# Mutating an antibody Fv against bacterial elongation factor Ts

Target, elongation factor Ts: MAGITAAMVKELREMTGAGPLDCKKALEENDGDLQKAAEYLREKGIAKAQKKLGKGRTMNEGVVEVYQHFNKRLAVIVEVNCETDFVANTDQFQSFAKDVALHISSMRPHYVKREDVPADKLEYERNLQLRAEDLEGKPENIKEKIVEGRLDKWFKDIVLMEQEFLKDDSKTIAQLLEETVAAIGESVQISRFSVFALGEDDEDAGEEE

Starting heavy (HC) and light (LC) chains, each numbered sequentially: VH: EVQLVESGGGLIQPGGSLRLSCAASGLYVDLFRIHWVRQAPGKGLEWVSVLDVEDDAYYADSVKGRFTISRNNSKNTLYLQMNSLRAEDTAIYYCARSRGKGEFSWGQGTLVTVSS VL: DIQMTQSPSSVSASVGDRVTITCRASQGIDDKLAWYQQKPGKAPQLLIYAADSRASGVPPRFSGSGSGTDFTLTITSLQPEDFASYYCQQYKHRSALTFGGGTKVEIK

Predicted starting complex, target first:
């Protein structure tokens, strides 16, 4: 029997939520095979069916909020996550989700967060800004600095988390989210959204993240 | 394309009332902040009122208590009810929509003349 | 209310001239400033938003700069169609927009 290491036990604990002694025993019974040990623990009723690993918190709860305009020509669907179904059912969490859905319907972001912007789209925009006629004749280092500032404004236009909140433009959606987290005591995430507007069928629906 | 079309202007005596309309197309009036801005003949632009998406209304001090902004969502139309009109209210009245990123779209304006 | 002080109130210029218009806010407004062009008998048209971003279709001879309290609109080579009135407008506070007093650019 190859030695069962503390790292192997830790990994199995993170996969299954089972106690360290049970994990060690499961690994010993299965020759150190993590997948077989996890299955062993599940069959014995010791492991949770889907214990998520890493980060320390799992945001599998939340709501899929829908805003439909009264004339039925515009709808927004947004997934907002939290840690527990208890929080998901609170008025505070659901009001946040409703506010986000309404905000998206008006402000039409393309992405949830800055890192979601594809690199080729960012590079296309950068090159477009560098070719602006008002930069002609300026030193390259000055052009780059000006374009960096213009890209920052472009992100604030298209990224949901960086947009000023529709109902209160003294804060961004990110700041509204931070306030919500502080008030409810759980992690909250806006995962994805879609906007459907009548007559816009050819628009890239894959860009609403 | 966004269009804002003002109407309801005309000649009225001091103390009279008028209701201005701003008919919108290309946007939903209940999803944007829409403002009234006026310009007296030969003068600069003066902000008058705004209705936000939560139906909160705000007014310039010069019109508080006399003007009421409202909207009818099913008609996609914004209104400015103007009461107790004074000669200094004579102006072209524009509606203007905030685009939420610092851009504004303007209508063509409607003339209100208050004269005895 | 945020007061907007715009100068000059008028300028006489020739085609090809460089024209500079300034706008000062009574308190900080970040980059929440717009510039408008208005021709006689017409509604104002947006030139610049967010202090330095040109609106769609605006020629590059129009440029904006500034942040905080001090802002500038520059026309680098005045064209015949640029003879108009120009206004700055703050939008930092959504419930109390205010305009500068305007600058009339006239043909010399």
């Amino acid at each position: 029997m190859a030695g069962i290491t503390a790292a192997m036990v830790k990994e199995l604990r993170e996969m299954t939520g089972a106690g360290p002694l049970d994990c060690k025993k499961a690994l010993e019974e299965n020759d150190g095979d993590l997948q077989k040990a996890a299955e062993y623990l599940r069959e014995k009723g010791i492991a949770k069916a889907q214990k998520k690993l890493g980060k320390g918190r799992t945001m599998n709860e939340g709501v899929v909020e829908v805003y439909q305009h009264f004339n039925k020509r515009l709808a927004v669907i947004v997934e907002v996550n939290c840690e527990t179904d208890f929080v998901a059912n609170t008025d505070q969490f659901q009001s946040f989700a409703k506010d986000v859905a309404l905000h998206i319907s008006s402000m039409r972001p393309h992405y949830v967060k800055r890192e979601d912007v594809p690199a080729d789209k960012l590079e296309y925009e950068r090159n477009l800004q560098l070719r602006a006629e008002d930069l002609e004749g300026k030193p390259e280092n000055i052009k780059e600095k000006i374009v960096e500032g213009r890209l920052d404004k472009w992100f604030k236009d298209i990224v949901l988390m960086e947009q000023e909140f529709l109902k209160d433009d003294s804060k961004t959606i990110a700041q509204l989210l931070e306030e919500t987290v502080a008030a409810i005591g759980e992690s909250v995430q806006i995962s994805r959204f879609s906007v459907f507007a009548l007559g816009e069928d050819d628009e890239d629906a894959g860009e609403e993240e | 394309e966004v269009q804002l079309v003002e109407s309801g202007g005309g000649l009225i005596q001091p103390g009279g009332s008028l209701r201005l309309s701003c008919a919108a197309s290309g946007l939903y009036v209940d999803l944007f902040r829409i403002h009234w801005v006026r310009q007296a003949p030969g003068k600069g632009l003066e902000w008058v009122s705004v209705l936000d998406v939560e139906d909160d209304a705000y007014y310039a001090d010069s019109v508080k208590g006399r003007f009421t902004i409202s909207r009818n969502n099913s008609k996609n139309t914004l209104y400015l009810q103007m009461n107790s009109l004074r000669a200094e209210d004579t102006a072209i009245y524009y509606c203007a929509r905030s685009r939420g990123k610092g851009e504004f779209s303007w209508g063509q304006g409607t003339l209100v003349t208050v004269s005895s | 209310d945020i007061q907007m002080t715009q100068s000059p109130s008028s300028v006489s210029a020739s085609v090809g001239d460089r024209v500079t218009i300034t706008c000062r806010a009574s308190q900080g407004i970040d980059d929440k400033l717009a510039w408008y062009q208005q021709k006689p008998g017409k509604a104002p048209q947006l030139l610049i938003y967010a202090a330095d971003s040109r609106a769609s279709g605006v020629p590059p001879r129009f440029s904006g700069s500034g942040s905080g309290t001090d802002f500038t609109l520059t026309i680098t080579s005045l064209q015949p169609e640029d003879f108009a009135s120009y206004y700055c407008q703050q939008y930092k506070h959504r419930s109390a927009l205010t305009f500068g007093g305007g600058t009339k650019v006239e043909i010399k």

All structures and binding outcomes here come from computation, and none has been measured.

## LC D52->E

Q: What does lengthening this CDR-L2 acid do?

A: It is predicted to be harmful. D52 forms a salt bridge with target K153, whereas the variant cannot be placed reliably. The charge is unchanged, so side-chain length probably matters. The starting design remains the current lead.

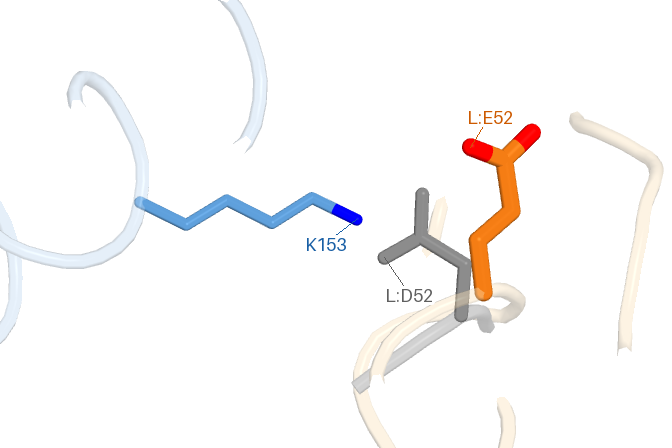
LC D52->E overlaid on the earlier pose near target K153, with old side chains gray, new ones orange and target residues blue. Throughout, dashed lines are the polar contacts of just the one model drawn; only those that persist from model to model count as bonds in the text.

## HC K101->R / LC K32->R

Q: How does arginine compare with lysine in CDR-H3 and CDR-L1?

A: The pair brings a predicted gain and becomes the current lead. HC R101 keeps the salt bridge to target D157, LC R32 keeps that to target E164, and LC Y49 gains a hydrogen bond to target D157. Arginine's broad guanidinium group may engage these carboxylates better, though neither mutation is tested alone.

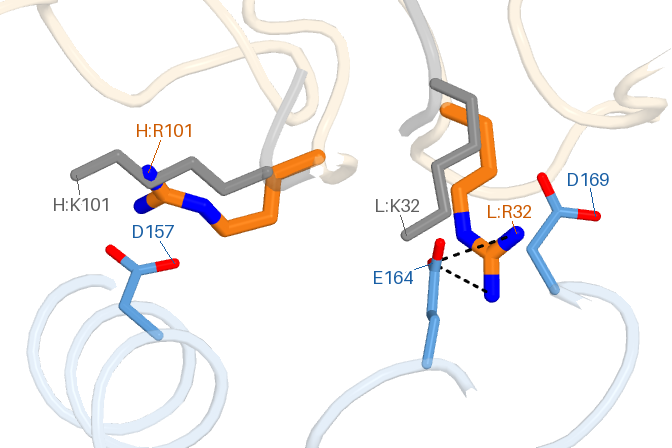
HC K101->R / LC K32->R with target D157, E164 and D169.

## HC Y28->H / HC V53->Y

Q: What follows from a smaller ring in CDR-H1 and a new one in CDR-H2?

A: This is predicted to destabilize the complex severely. In the current lead, Y28 lies against target H69, N71 and L74 and hydrogen-bonds to N71, while V53 meets target L166. The variant's placement is uncertain. Histidine may cover too little surface, or tyrosine may crowd the leucine.

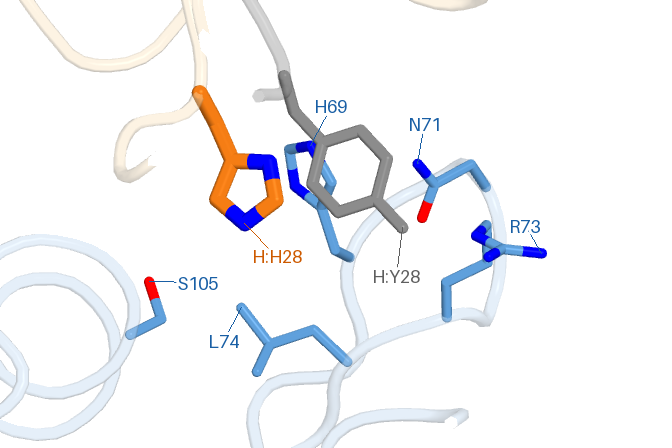
HC Y28->H near target H69, N71 and L74.

## HC D30->N / HC E54->G / HC R99->L

Q: What happens when each heavy-chain CDR gives up a charge?

A: A large predicted loss follows, with no dependable binding mode. D30 only grazes target H69 and F70, but E54 pairs with target K167, and R99 bonds to target E208 and the M107 backbone. Glycine and leucine cannot form those salt bridges, a likely cause.

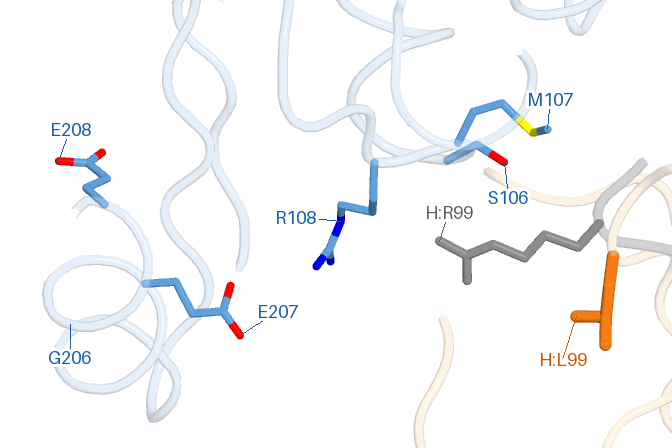
HC R99->L near target S106, M107 and E208.

## HC L31->K / HC F32->I

Q: How does CDR-H1 respond to a lysine and a branched aliphatic neighbour?

A: The mutations are predicted to be very harmful. L31 rests on target Y67 and H69, its backbone hydrogen-bonding to target S106; F32 brushes target S106 and E208. No clear pose emerges afterwards. Burying a charge where leucine fits could be costly.

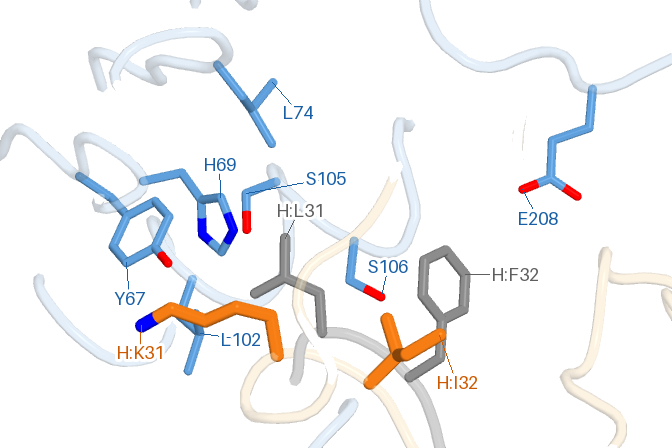
HC L31->K / HC F32->I overlaid on the earlier pose near target Y67, H69, S106 and E208.

## HC R33->F / HC V53->M

Q: What is the effect of phenylalanine in CDR-H1 with methionine in CDR-H2?

A: The predicted loss is large, and the docking becomes unreliable. R33 forms a salt bridge with target D169 and a hydrogen bond to the target L166 backbone, neither possible for a phenyl ring. Methionine may also fit against L166 less neatly than valine.

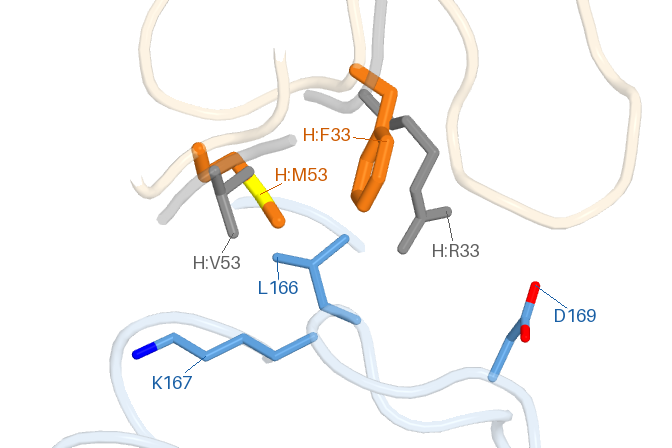
HC R33->F / HC V53->M near target L166, K167 and D169.

## HC F32->L / HC V53->L / LC Y49->S

Q: How do two CDR leucines and a framework serine fare?

A: They are predicted to destabilize the complex. L53 still meets target L166, but L32 loses phenylalanine's light contacts and S49 lacks tyrosine's hydrogen bond to target D157, probably through shorter reach. Other bonds vanish too: HC Y28 to target N71, HC R33 to target D169, and LC D31 to target K153.

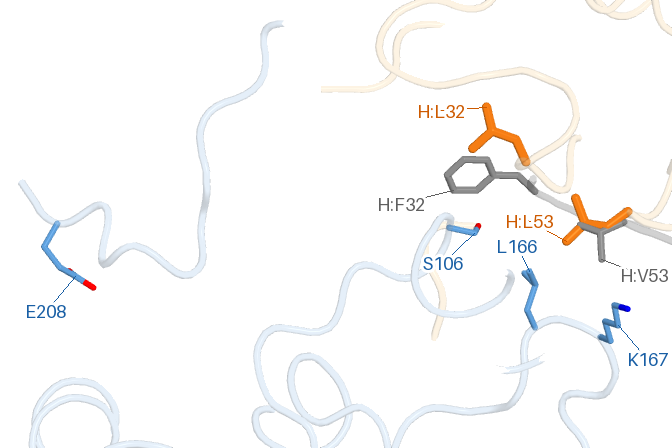
HC F32->L / HC V53->L near target S106, L166 and E208.

## HC Y28->F / LC D52->K

Q: What comes of removing a CDR-H1 hydroxyl and reversing a CDR-L2 charge?

A: The result is a predicted loss, with the pose left in doubt. Phenylalanine lacks the hydroxyl available for bonding to target N71, and lysine would put a positive charge by target K153, formerly the aspartate's partner. Either could contribute.

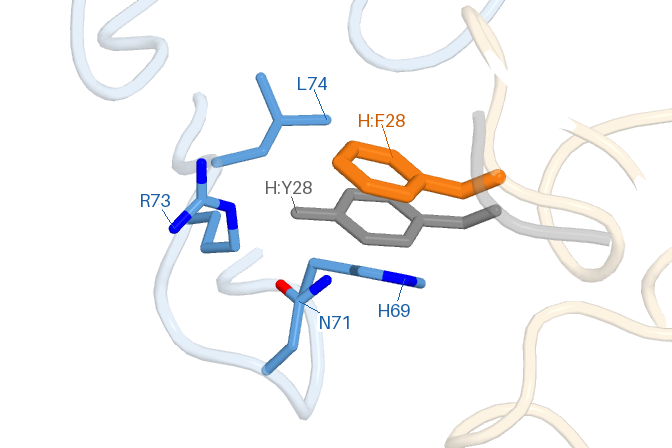
HC Y28->F near target H69, N71 and L74.

## HC L31->F / HC R101->L

Q: What do a CDR-H1 aromatic and a CDR-H3 leucine do together?

A: They are predicted to be strongly harmful, leaving no trustworthy pose. Leucine cannot replace R101's salt bridge to target D157. Phenylalanine remains hydrophobic but may be the wrong shape for L31's place against target Y67 and H69.

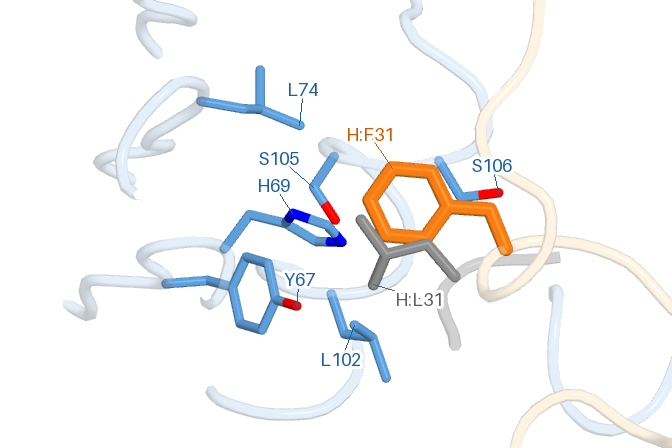
HC L31->F near target Y67, H69 and S106.

## HC E54->F / HC R101->G / LC R32->N

Q: How does the Fv fare with neutral residues at these CDR-H2, CDR-H3 and CDR-L1 positions?

A: It suffers a large predicted loss. The original residues form salt bridges with target K167, D157 and E164, respectively. No replacement can do so, which may explain why the model finds no convincing arrangement.

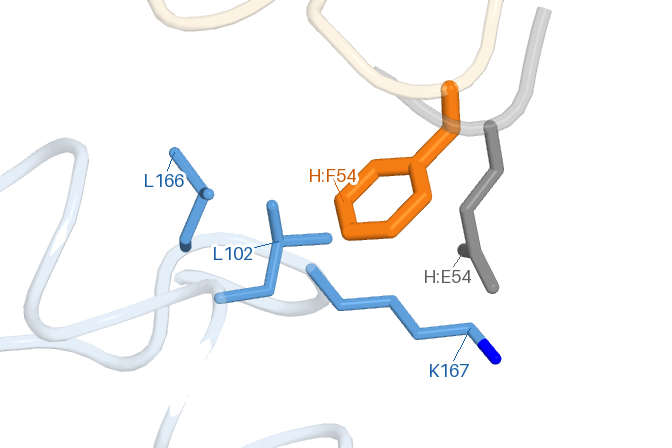
HC E54->F near target L102, L166 and K167.

## HC Y28->W / HC V53->T / HC R99->N

Q: What happens with tryptophan in CDR-H1 and small polar residues in CDR-H2 and CDR-H3?

A: The combination is predicted to destabilize the complex greatly, and its geometry is unresolved. Tryptophan may overfill tyrosine's place by target H69 and L74, threonine brings polarity to hydrophobic target L166, and asparagine lacks the charge to pair with target E208.

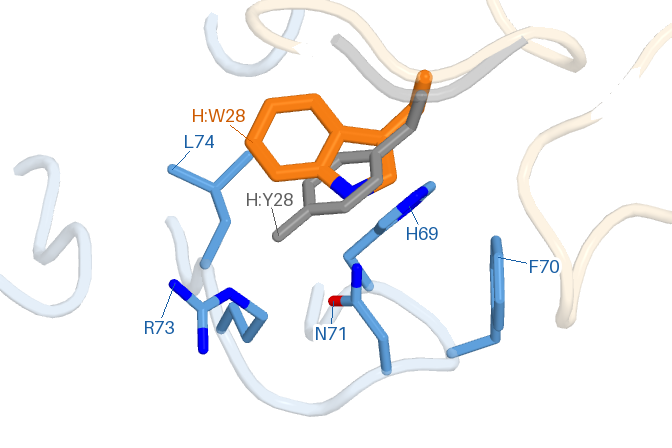
HC Y28->W near target H69, N71 and L74.

## HC L31->Y / HC R99->H

Q: What do polar rings in CDR-H1 and CDR-H3 change?

A: Another large predicted loss results, without a settled pose. Tyrosine may crowd target Y67 and H69, where leucine fits. Histidine, shorter than arginine and mostly neutral, probably cannot maintain the bonds to target E208 and the M107 backbone.

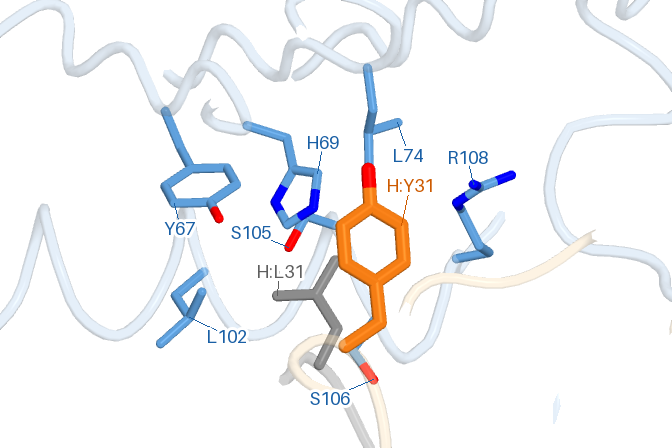
HC L31->Y overlaid on the earlier pose near target Y67, H69 and S106.

## HC S98->A

Q: What does deleting a CDR-H3 hydroxyl do?

A: It is predicted to be helpful, and the variant becomes the current lead. Neither serine nor alanine touches the target consistently. HC D30 now packs against target H69, while HC Y28 loses its hydrogen bond to target N71 and HC R101 its salt bridge to target D157. These contacts do not explain the gain.

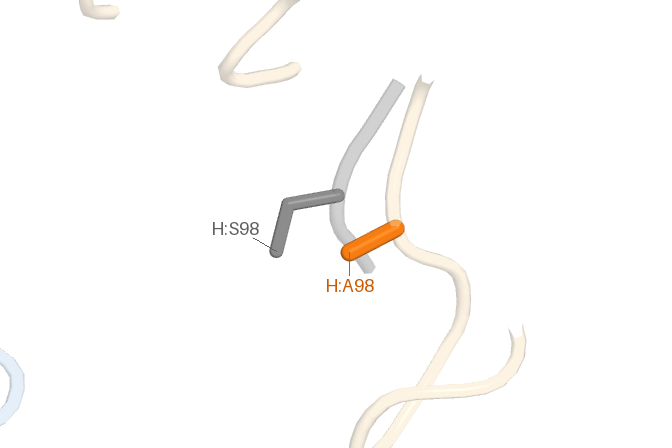
HC S98->A, with no target residue close enough to draw.

## HC E103->R / LC S53->D

Q: What follows from reversing a CDR-H3 charge and adding a CDR-L2 acid?

A: The pair is predicted to stabilize the complex and is carried forward. Neither old residue has a lasting target contact. Now HC R103 forms a salt bridge with target D157, HC R101 regains its own, and LC D53 packs and pairs with target K153. Better charge matching is a plausible reason, though the two contributions cannot be separated.

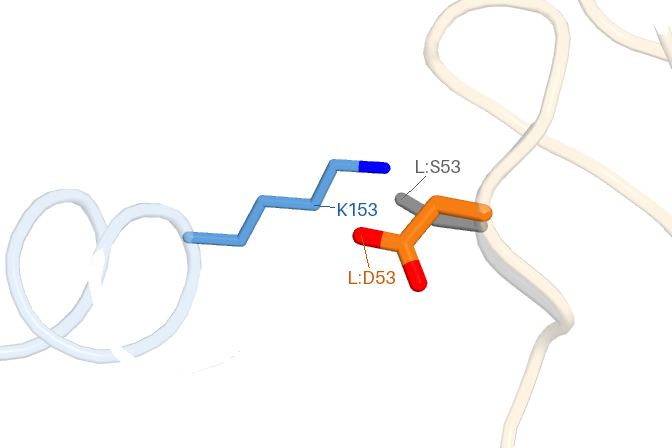
LC S53->D by target K153, with the old binder overlaid on the new pose.

## HC F32->H / HC F104->M / LC D31->K

Q: How do these CDR-H1, CDR-H3 and CDR-L1 mutations fare together?

A: They give a predicted gain, making a new current lead. H32 retains phenylalanine's packing against target S106 and adds a hydrogen bond, as a polar ring can. HC 104 and LC 31 have no persistent target contact before or after. The new bond may help, but histidine is not tested alone.

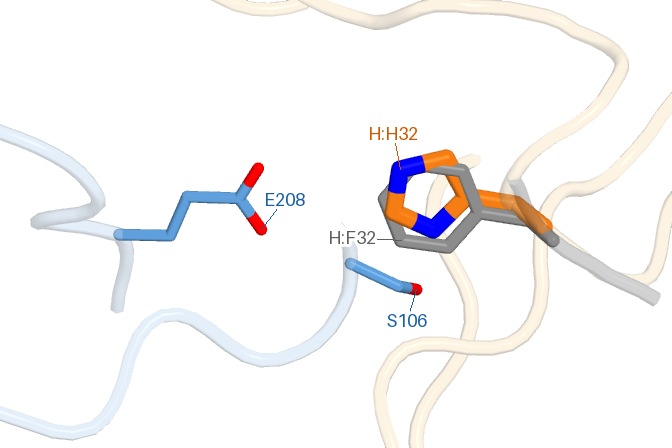
HC F32->H near target S106 and E208.

## HC Y28->D / LC S56->N

Q: What is the effect of aspartate in CDR-H1 and asparagine in CDR-L2?

A: This variant is predicted to be harmful. D28 still touches target H69 but loses tyrosine's contact with target L74. N56 lies against target E209 without serine's hydrogen bond. Reduced hydrophobic packing and the missing bond may both matter.

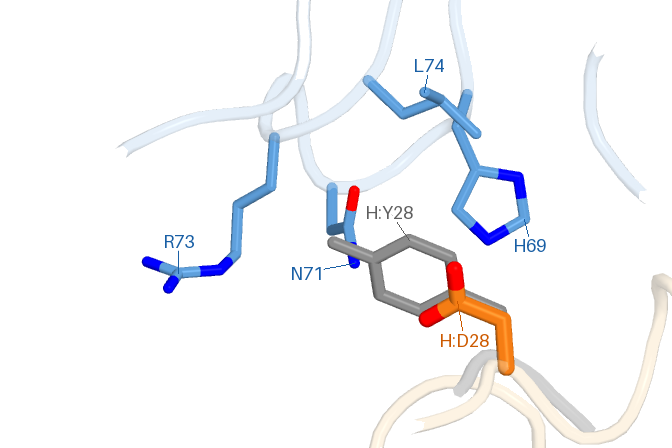
HC Y28->D near target H69, N71 and L74.

## What this target wants from a binder

The best design carries HC F32->H / S98->A / K101->R / E103->R / F104->M and LC D31->K / K32->R / S53->D. It shows a large predicted gain over the start, with a confidently modelled interface.

Its sequence: VH: EVQLVESGGGLIQPGGSLRLSCAASGLYVDLHRIHWVRQAPGKGLEWVSVLDVEDDAYYADSVKGRFTISRNNSKNTLYLQMNSLRAEDTAIYYCARARGRGRMSWGQGTLVTVSS VL: DIQMTQSPSSVSASVGDRVTITCRASQGIDKRLAWYQQKPGKAPQLLIYAADDRASGVPPRFSGSGSGTDFTLTITSLQPEDFASYYCQQYKHRSALTFGGGTKVEIK

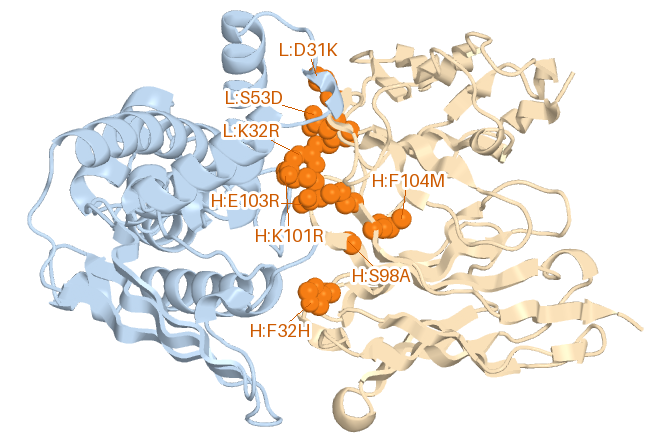
The final complex, target pale blue and binder pale orange, with side chains that differ from the start as orange spheres.

The predictions favor matched charges. Arginines face the target's acids: HC R101 and R103 at D157, HC R97 and R99 at E208, LC R32 at E164 and D169, and LC R54 at D134. Acids face its lysines: HC E54 at K167 and LC D53 at K153.

They also favor fitted packing, with HC Y28 on target H69 and L74, HC L31 on target Y67 and H69, and HC V53 on target L166. Hydrogen-bonding side chains suit target H69 (HC D30), S106 (HC H32), E209 (LC S56) and the L166 and K167 backbone (LC R94). Away from direct contact, alanine is preferred to serine at HC 98.

The predictions disfavor neutralizing salt-bridging residues, lengthening LC D52, replacing HC Y28, or putting a ring or charge at HC 31. Except for LC D52->E, these warnings come from combined mutations, so blame at any one position remains an inference.